# Fitting a minibinder to an AraC family regulator

How does a small helical protein grip a surface that is both greasy and charged? This site, on an AraC family transcriptional regulator from an unclassified Vibrio, mixes aromatic rings, prolines and leucines with acidic and basic side chains. A partner has to cover the hydrocarbon without stranding the polar groups away from water.

The target sequence: METQLFKPSALAYKRVTGPYGENYELPCEQLYQWSEEKGVADSQWIFVYRDDPQVTSPQDCRTDICLLVPDDTEITGIVSKAHFDGGRYAFIRKVINDKSEYPLMWQQLLREAGKQFEWDDDRTCVCFELYHSYDMETHIADVSFCIAVK

The starting binder, 92 residues long: MNKKEELRKLFKRLMEQAYERLDKKFTEEDADEAFKAILKKSKNAEEFYDRFLLALIKQFGSDRSSFALGRLAFKAQKELEKFFDENEDFFR

Predicted structure:
């Protein structure tokens, strides 16, 4: 299983509280428009899943929809600021043609990473999807599914 | 005592847990039908698990919680692997 070392970065984000996978459209649109206003529209997108759905009720689960922005970016207004510490991640990258592939990739990532690595739960971004590309019309996406490892 | 009945109970519990965490209504009839179909088609533990995941995706995968469904499936897979590790000849 491949690993990647990520560089530290500032995060600009919108938080969605509620069942994972729901109500992402408006926060994504708001973050995109903000990014154009700030001149950082070419930044990397990550979706960070903050809570373990095994123990956290669906209505309490938090998704942070993030841009990895330059450190000198002014983060103000309706967008919140955080820091991505970077570090070592195990990952699987795939071009996703159908939404049903997302849970398969997450299950595969967790299974394979659990066999090979000690997970690093001390990171602020433990589990995330990184979008290398996303087609708004077809919803075809090039995605890295990532988990922090020691 | 009956290993098939033990697996059936584990399967139904795992399905019930997933349905609850996805905020979906669970029915015993649907679970029993899924168990019978999956067991009949599976030649080994890995095929059994993969079909369990596929059954959940068929019900919920496109509509909700891709990360949540994958995470819950991973938990279920660990419990099923434990059962089959303790019952290595179940499919033989």

All structures and binding outcomes here come from a prediction model, not from measurements. Each mutant is compared with the reference, the best design so far. Mutations always refer to the binder.

1. What do R64E and S66P do together? They are expected to reduce affinity sharply, and no reliable complex emerges. In the reference, the binder's loop residue Arg64 forms a salt bridge with target Glu22, while Ser66, at the start of helix 4, rests against target Tyr102. Glutamate could repel Glu22 and proline could constrain the backbone, but their effects cannot be separated.

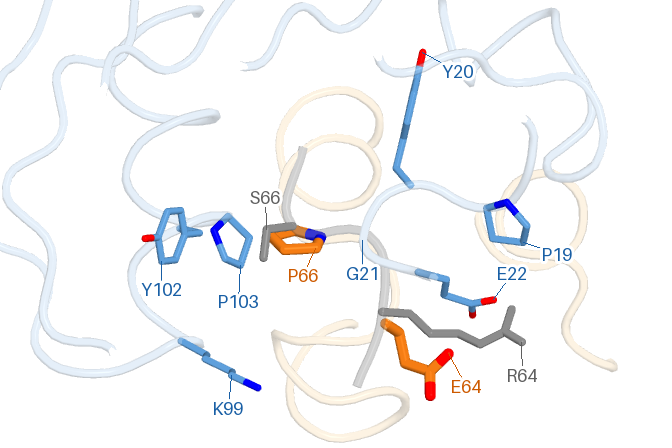
R64E and S66P near target Glu22 and Tyr102, with old side chains in gray, new ones in orange and target residues in blue. In every panel, a dashed line is a polar contact in that particular model; some don't hold up in repeat predictions, and the text doesn't count them.

2. What about S66G alone? This mutation is expected to enhance affinity and becomes the reference. Where serine pressed against target Tyr102, glycine only brushes Tyr102, Pro103 and Trp106. Removing the side chain may let the helix settle more comfortably.

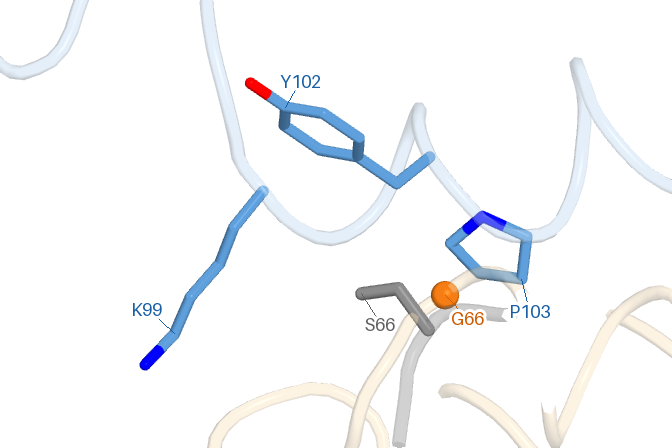
S66G beside target Lys99, Tyr102 and Pro103.

3. How does Q77V, further along helix 4, fare? Predicted affinity rises, and the mutation is kept. Glutamine hydrogen-bonded to target Gln107 and lay against Arg111, whereas valine hardly reaches either. The binder's Glu81 now forms a salt bridge with Arg111, so the shorter side chain may make room for a more useful pairing.

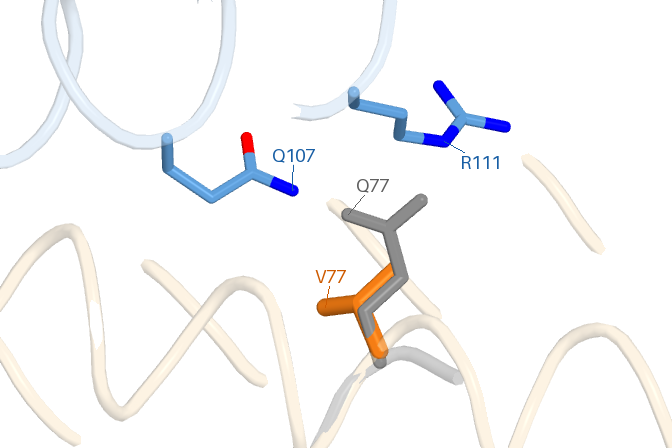
Q77V with target Gln107 and Arg111.

4. What happens with S65G, in the loop before helix 4? A large reduction in affinity is expected, with no dependable binding arrangement. Ser65 lies against target Tyr20, and their backbones share a hydrogen bond. Glycine could still make that bond, so the contacts do not fully explain the result; added loop flexibility is one possibility.

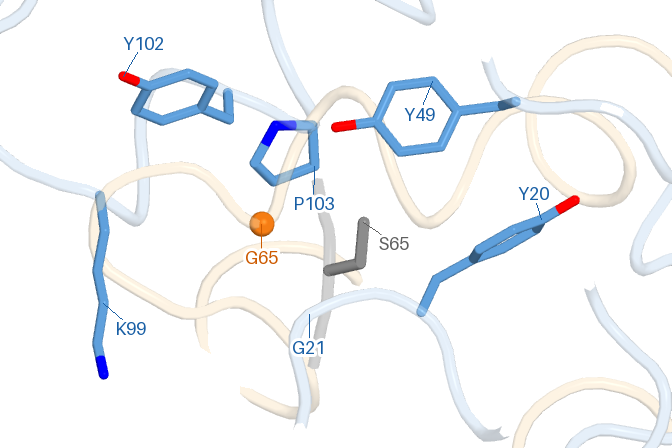
S65G laid onto the earlier design's pose, near target Tyr20 and Gly21.

5. How do L53H, F67Q and E81T work in combination? Expected affinity falls steeply, and the binder cannot be placed with confidence. In the reference, Leu53 on helix 3 meets target Leu104 and Gln107, Phe67 nestles among target Tyr20, Tyr49, Trp106 and Cys127, and Glu81 pairs with target Arg111 and Lys115. The mutant makes two hydrophobic side chains polar and removes a charge, any of which could hurt.

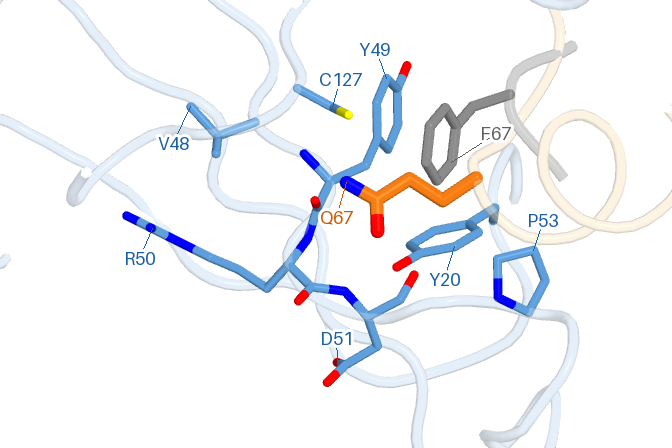
F67Q laid onto the earlier design's pose, near target Tyr20, Tyr49 and Cys127.

6. And R21S, Y49D and F67L? These are expected to reduce affinity greatly, leaving no trustworthy complex. The binder's Arg21 only grazed the target around Gln54, and the binder's own Tyr49 lay against target Arg111. Leucine keeps position 67 hydrophobic but may fill its aromatic pocket less well than a flat ring, though the other mutations could also be responsible.

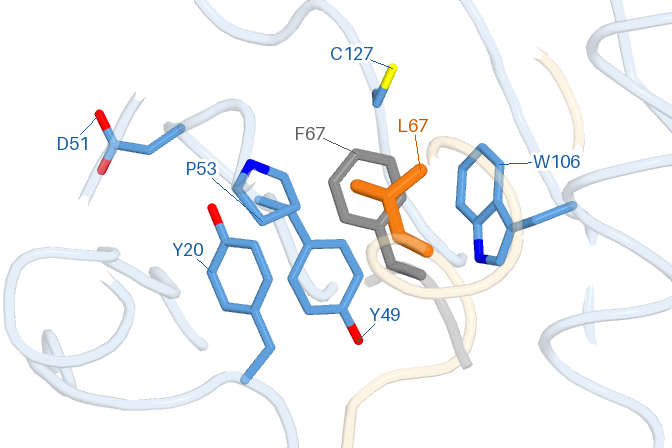
F67L among target Tyr20, Tyr49, Trp106 and Cys127.

7. What is the effect of G70D, within helix 4? The prediction is a severe loss of affinity, without a convincing bound structure. Gly70 makes light contact with target Pro103, Trp106, Gln107 and Leu110. Aspartate probably crowds this close approach while burying a charge in largely nonpolar surroundings.

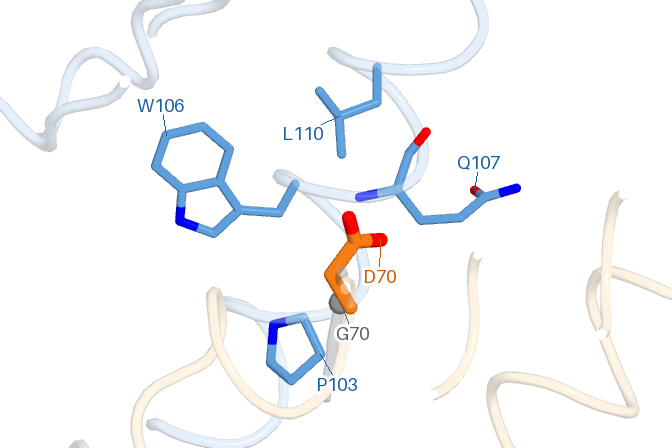
G70D facing target Pro103, Trp106, Gln107 and Leu110.

8. How does F74L compare, one helical turn later? It is expected to reduce affinity. Leucine touches the same target residues as phenylalanine: Leu110, Arg111 and Trp119. Elsewhere, the binder's Phe67 gains contact with target Pro53, and its Arg64 loses the bridge to target Glu22. A ring's broad face may simply cover this patch better.

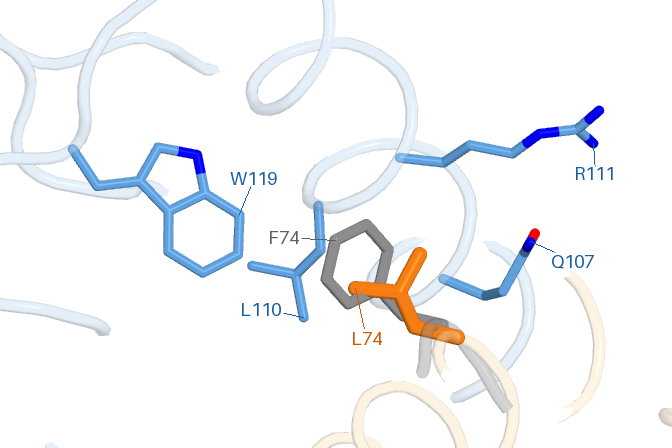
F74L against target Leu110, Arg111 and Trp119.

9. What comes of pairing D23E with I57V? Enhanced affinity is expected, and both are carried forward. Loop residue Asp23 had no lasting target contact, but the longer glutamate reaches target Pro58 and hydrogen-bonds to Gln59. On helix 3, valine retains isoleucine's contacts with target Ser100, Pro103 and Leu104. Neither mutation can take sole credit. The bridge from binder Arg64 to target Glu22 disappears, suggesting it is dispensable.

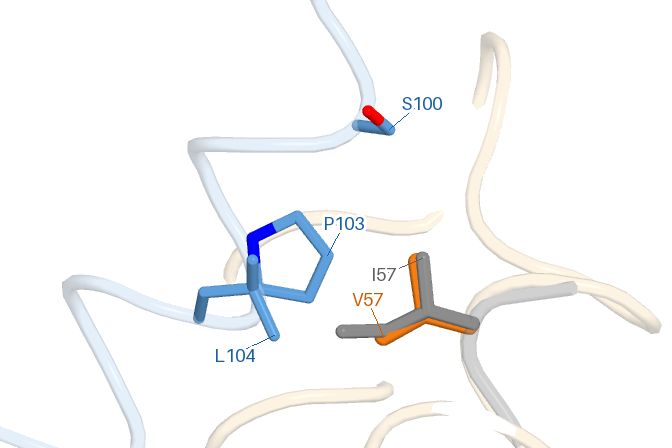
I57V beside target Ser100, Pro103 and Leu104.

10. What about M15V, S65G and F74Y together? The trio is expected to enhance affinity and becomes the reference. Position 15, on helix 1, has no persistent target contact either way. Ser65 had only been skimming target Tyr20, and Gly65 restores the backbone hydrogen bond. Tyr74 keeps a ring against target Leu110, Arg111 and Trp119. Credit cannot be divided, but since S65G alone fared badly in an earlier reference, its effect seems to depend on the surrounding sequence.

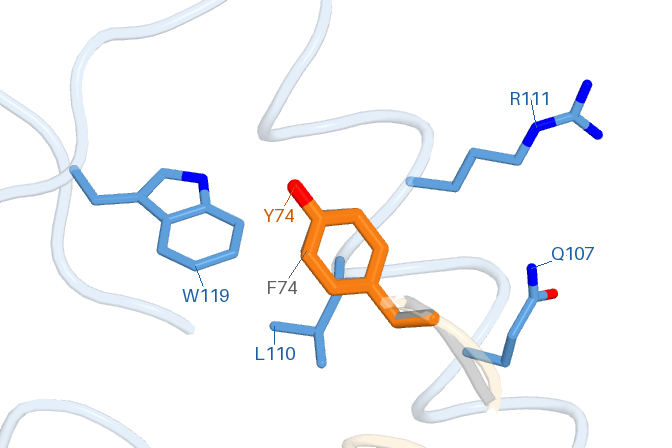
F74Y with target Leu110, Arg111 and Trp119.

11. What does G70I do? Affinity is expected to drop dramatically, and no credible complex forms. Gly70 sits just against target Pro103, Trp106 and Gln107. With both a charged and a hydrophobic replacement faring badly, lack of space is the likeliest explanation.

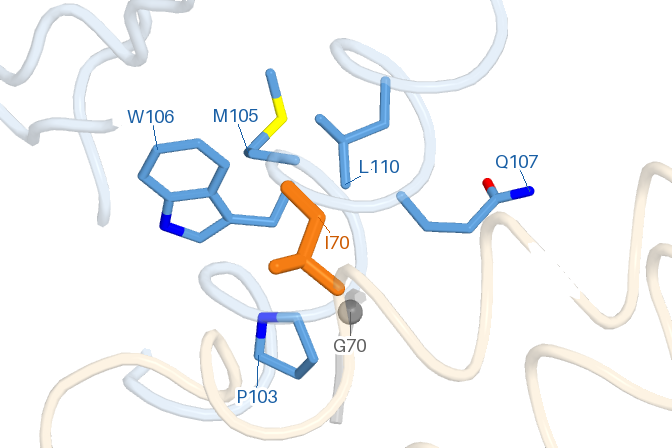
G70I laid onto the earlier design's pose, facing target Pro103, Trp106 and Gln107.

12. How does the binder respond to L54A, on helix 3? Expected affinity is essentially unchanged, so the reference stays. Alanine gives up leucine's contact with target Leu104, and the binder's neighboring Leu53 loses its hold on that residue too. This packing appears to contribute little.

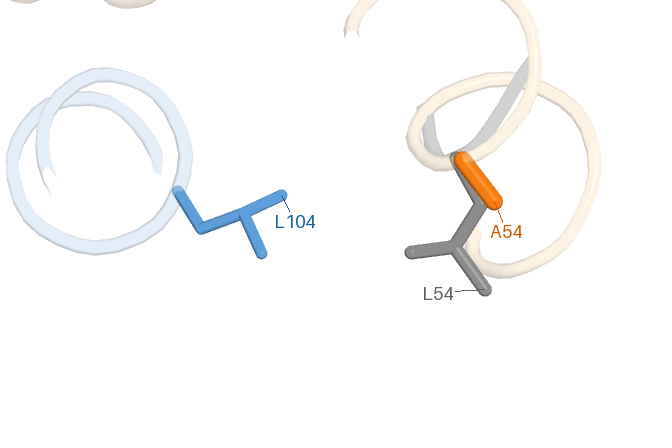
L54A next to target Leu104.

13. What follows from E46D and E81V? A major reduction in affinity is predicted. The binder's Glu46, on helix 3, formed a salt bridge with target Arg111, and its Glu81 bridged to both Arg111 and Lys115. Aspartate keeps the charge but apparently lacks the reach, while valine merely brushes Arg111. The basic patch loses both acidic partners.

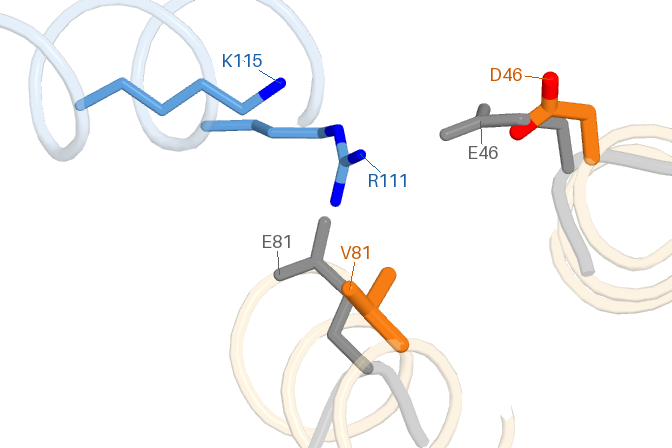
E81V and E46D near target Arg111 and Lys115.

14. Where do L53A, R64A and R92N lead? They are expected to reduce affinity. Leu53 nestled against target Leu104 and Gln107, but alanine only grazes Leu104. Position 64 goes from faint contact with target Tyr20 and Glu22 to Tyr20 alone, and position 92 makes no lasting contact. The binder's Ala73 gains target Gln107, while its Glu46 loses the bridge to Arg111. That lost bridge and the thinner packing are plausible causes, though no mutation is isolated.

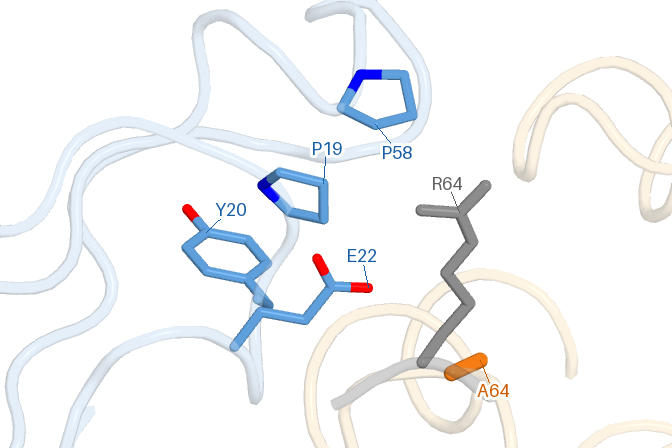
R64A near target Tyr20 and Glu22.

15. What does E81S do by itself? Predicted affinity declines. Short, neutral serine loses the salt bridges to target Arg111 and Lys115 and finds no replacement. This single mutation supports the idea that the acid at position 81 matters in its own right.

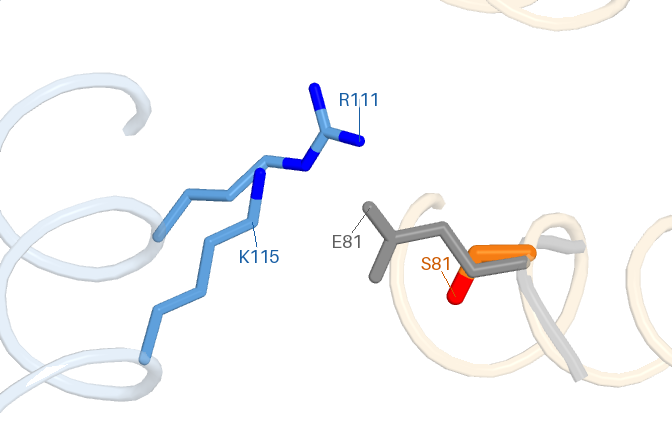
E81S opposite target Arg111 and Lys115.

16. How do K43S, F60V and D85K fare? No appreciable change in affinity is expected, and they are not kept. The positions lie in a loop, helix 3 and helix 4 respectively. None holds a contact with the target before or after, which probably explains the tolerance.

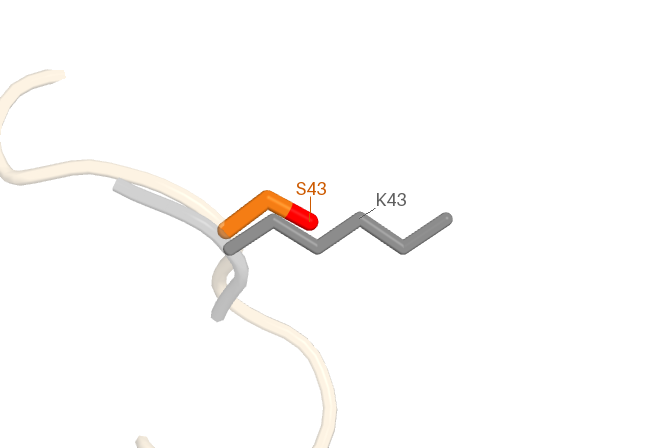
K43S, with no target residue close enough to be drawn.

17. What about Y49L, on the binder's helix 3? Predicted affinity holds about level, and the reference stands. Tyrosine and leucine both just skim target Arg111, so a ring seems unnecessary here.

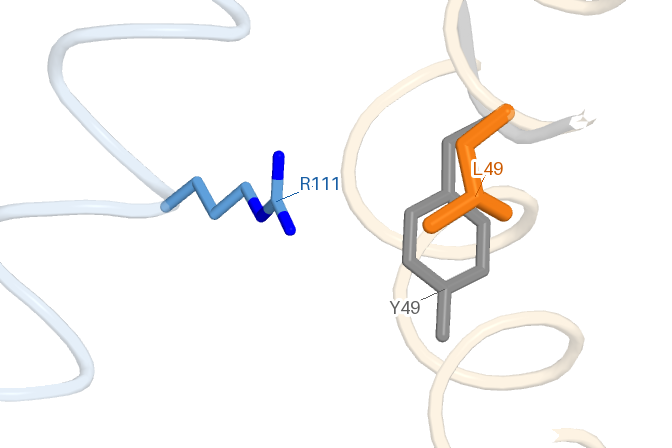
Y49L beside target Arg111.

The best design overall is the tenth mutant, carrying M15V, D23E, I57V, S65G, S66G, F74Y and Q77V. Its interface is confidently modelled, and its expected affinity is far above that of the starting binder.

The final sequence: MNKKEELRKLFKRLVEQAYERLEKKFTEEDADEAFKAILKKSKNAEEFYDRFLLALVKQFGSDRGGFALGRLAYKAVKELEKFFDENEDFFR

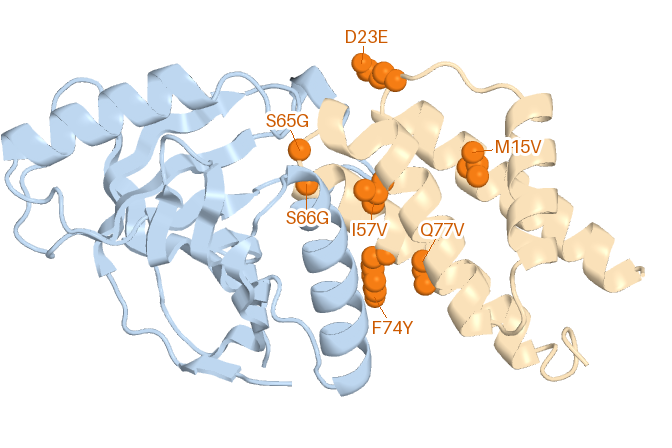
The whole final complex, with the target in pale blue, the binder in pale orange and side chains that differ from the start as orange spheres.

So what does this target want? The predictions favor a binder whose helix 4 alternates rings with very small residues. Phe67 sits among target Tyr20, Tyr49, Trp106 and Cys127, although it was never changed alone. An aromatic residue at 74 covers target Leu110, Arg111 and Trp119. Glycine is favored at 66 and especially at 70, and valine over glutamine at 77.

Around that core, the modelled interface uses hydrophobic side chains at 53 and 57 against target Leu104, and a backbone hydrogen bond from position 65 to target Tyr20. The binder's Arg71 pairs with target Asp52, though that contact goes untested. Glutamate at 81, and probably at 46, is favored opposite target Arg111 and Lys115.

The predictions argue against adding bulk at 70, trading the ring at 74 for leucine, or removing the acid at 81. Replacing Phe67 also looks risky, and glycine at 65 should be judged together with the rest of the sequence.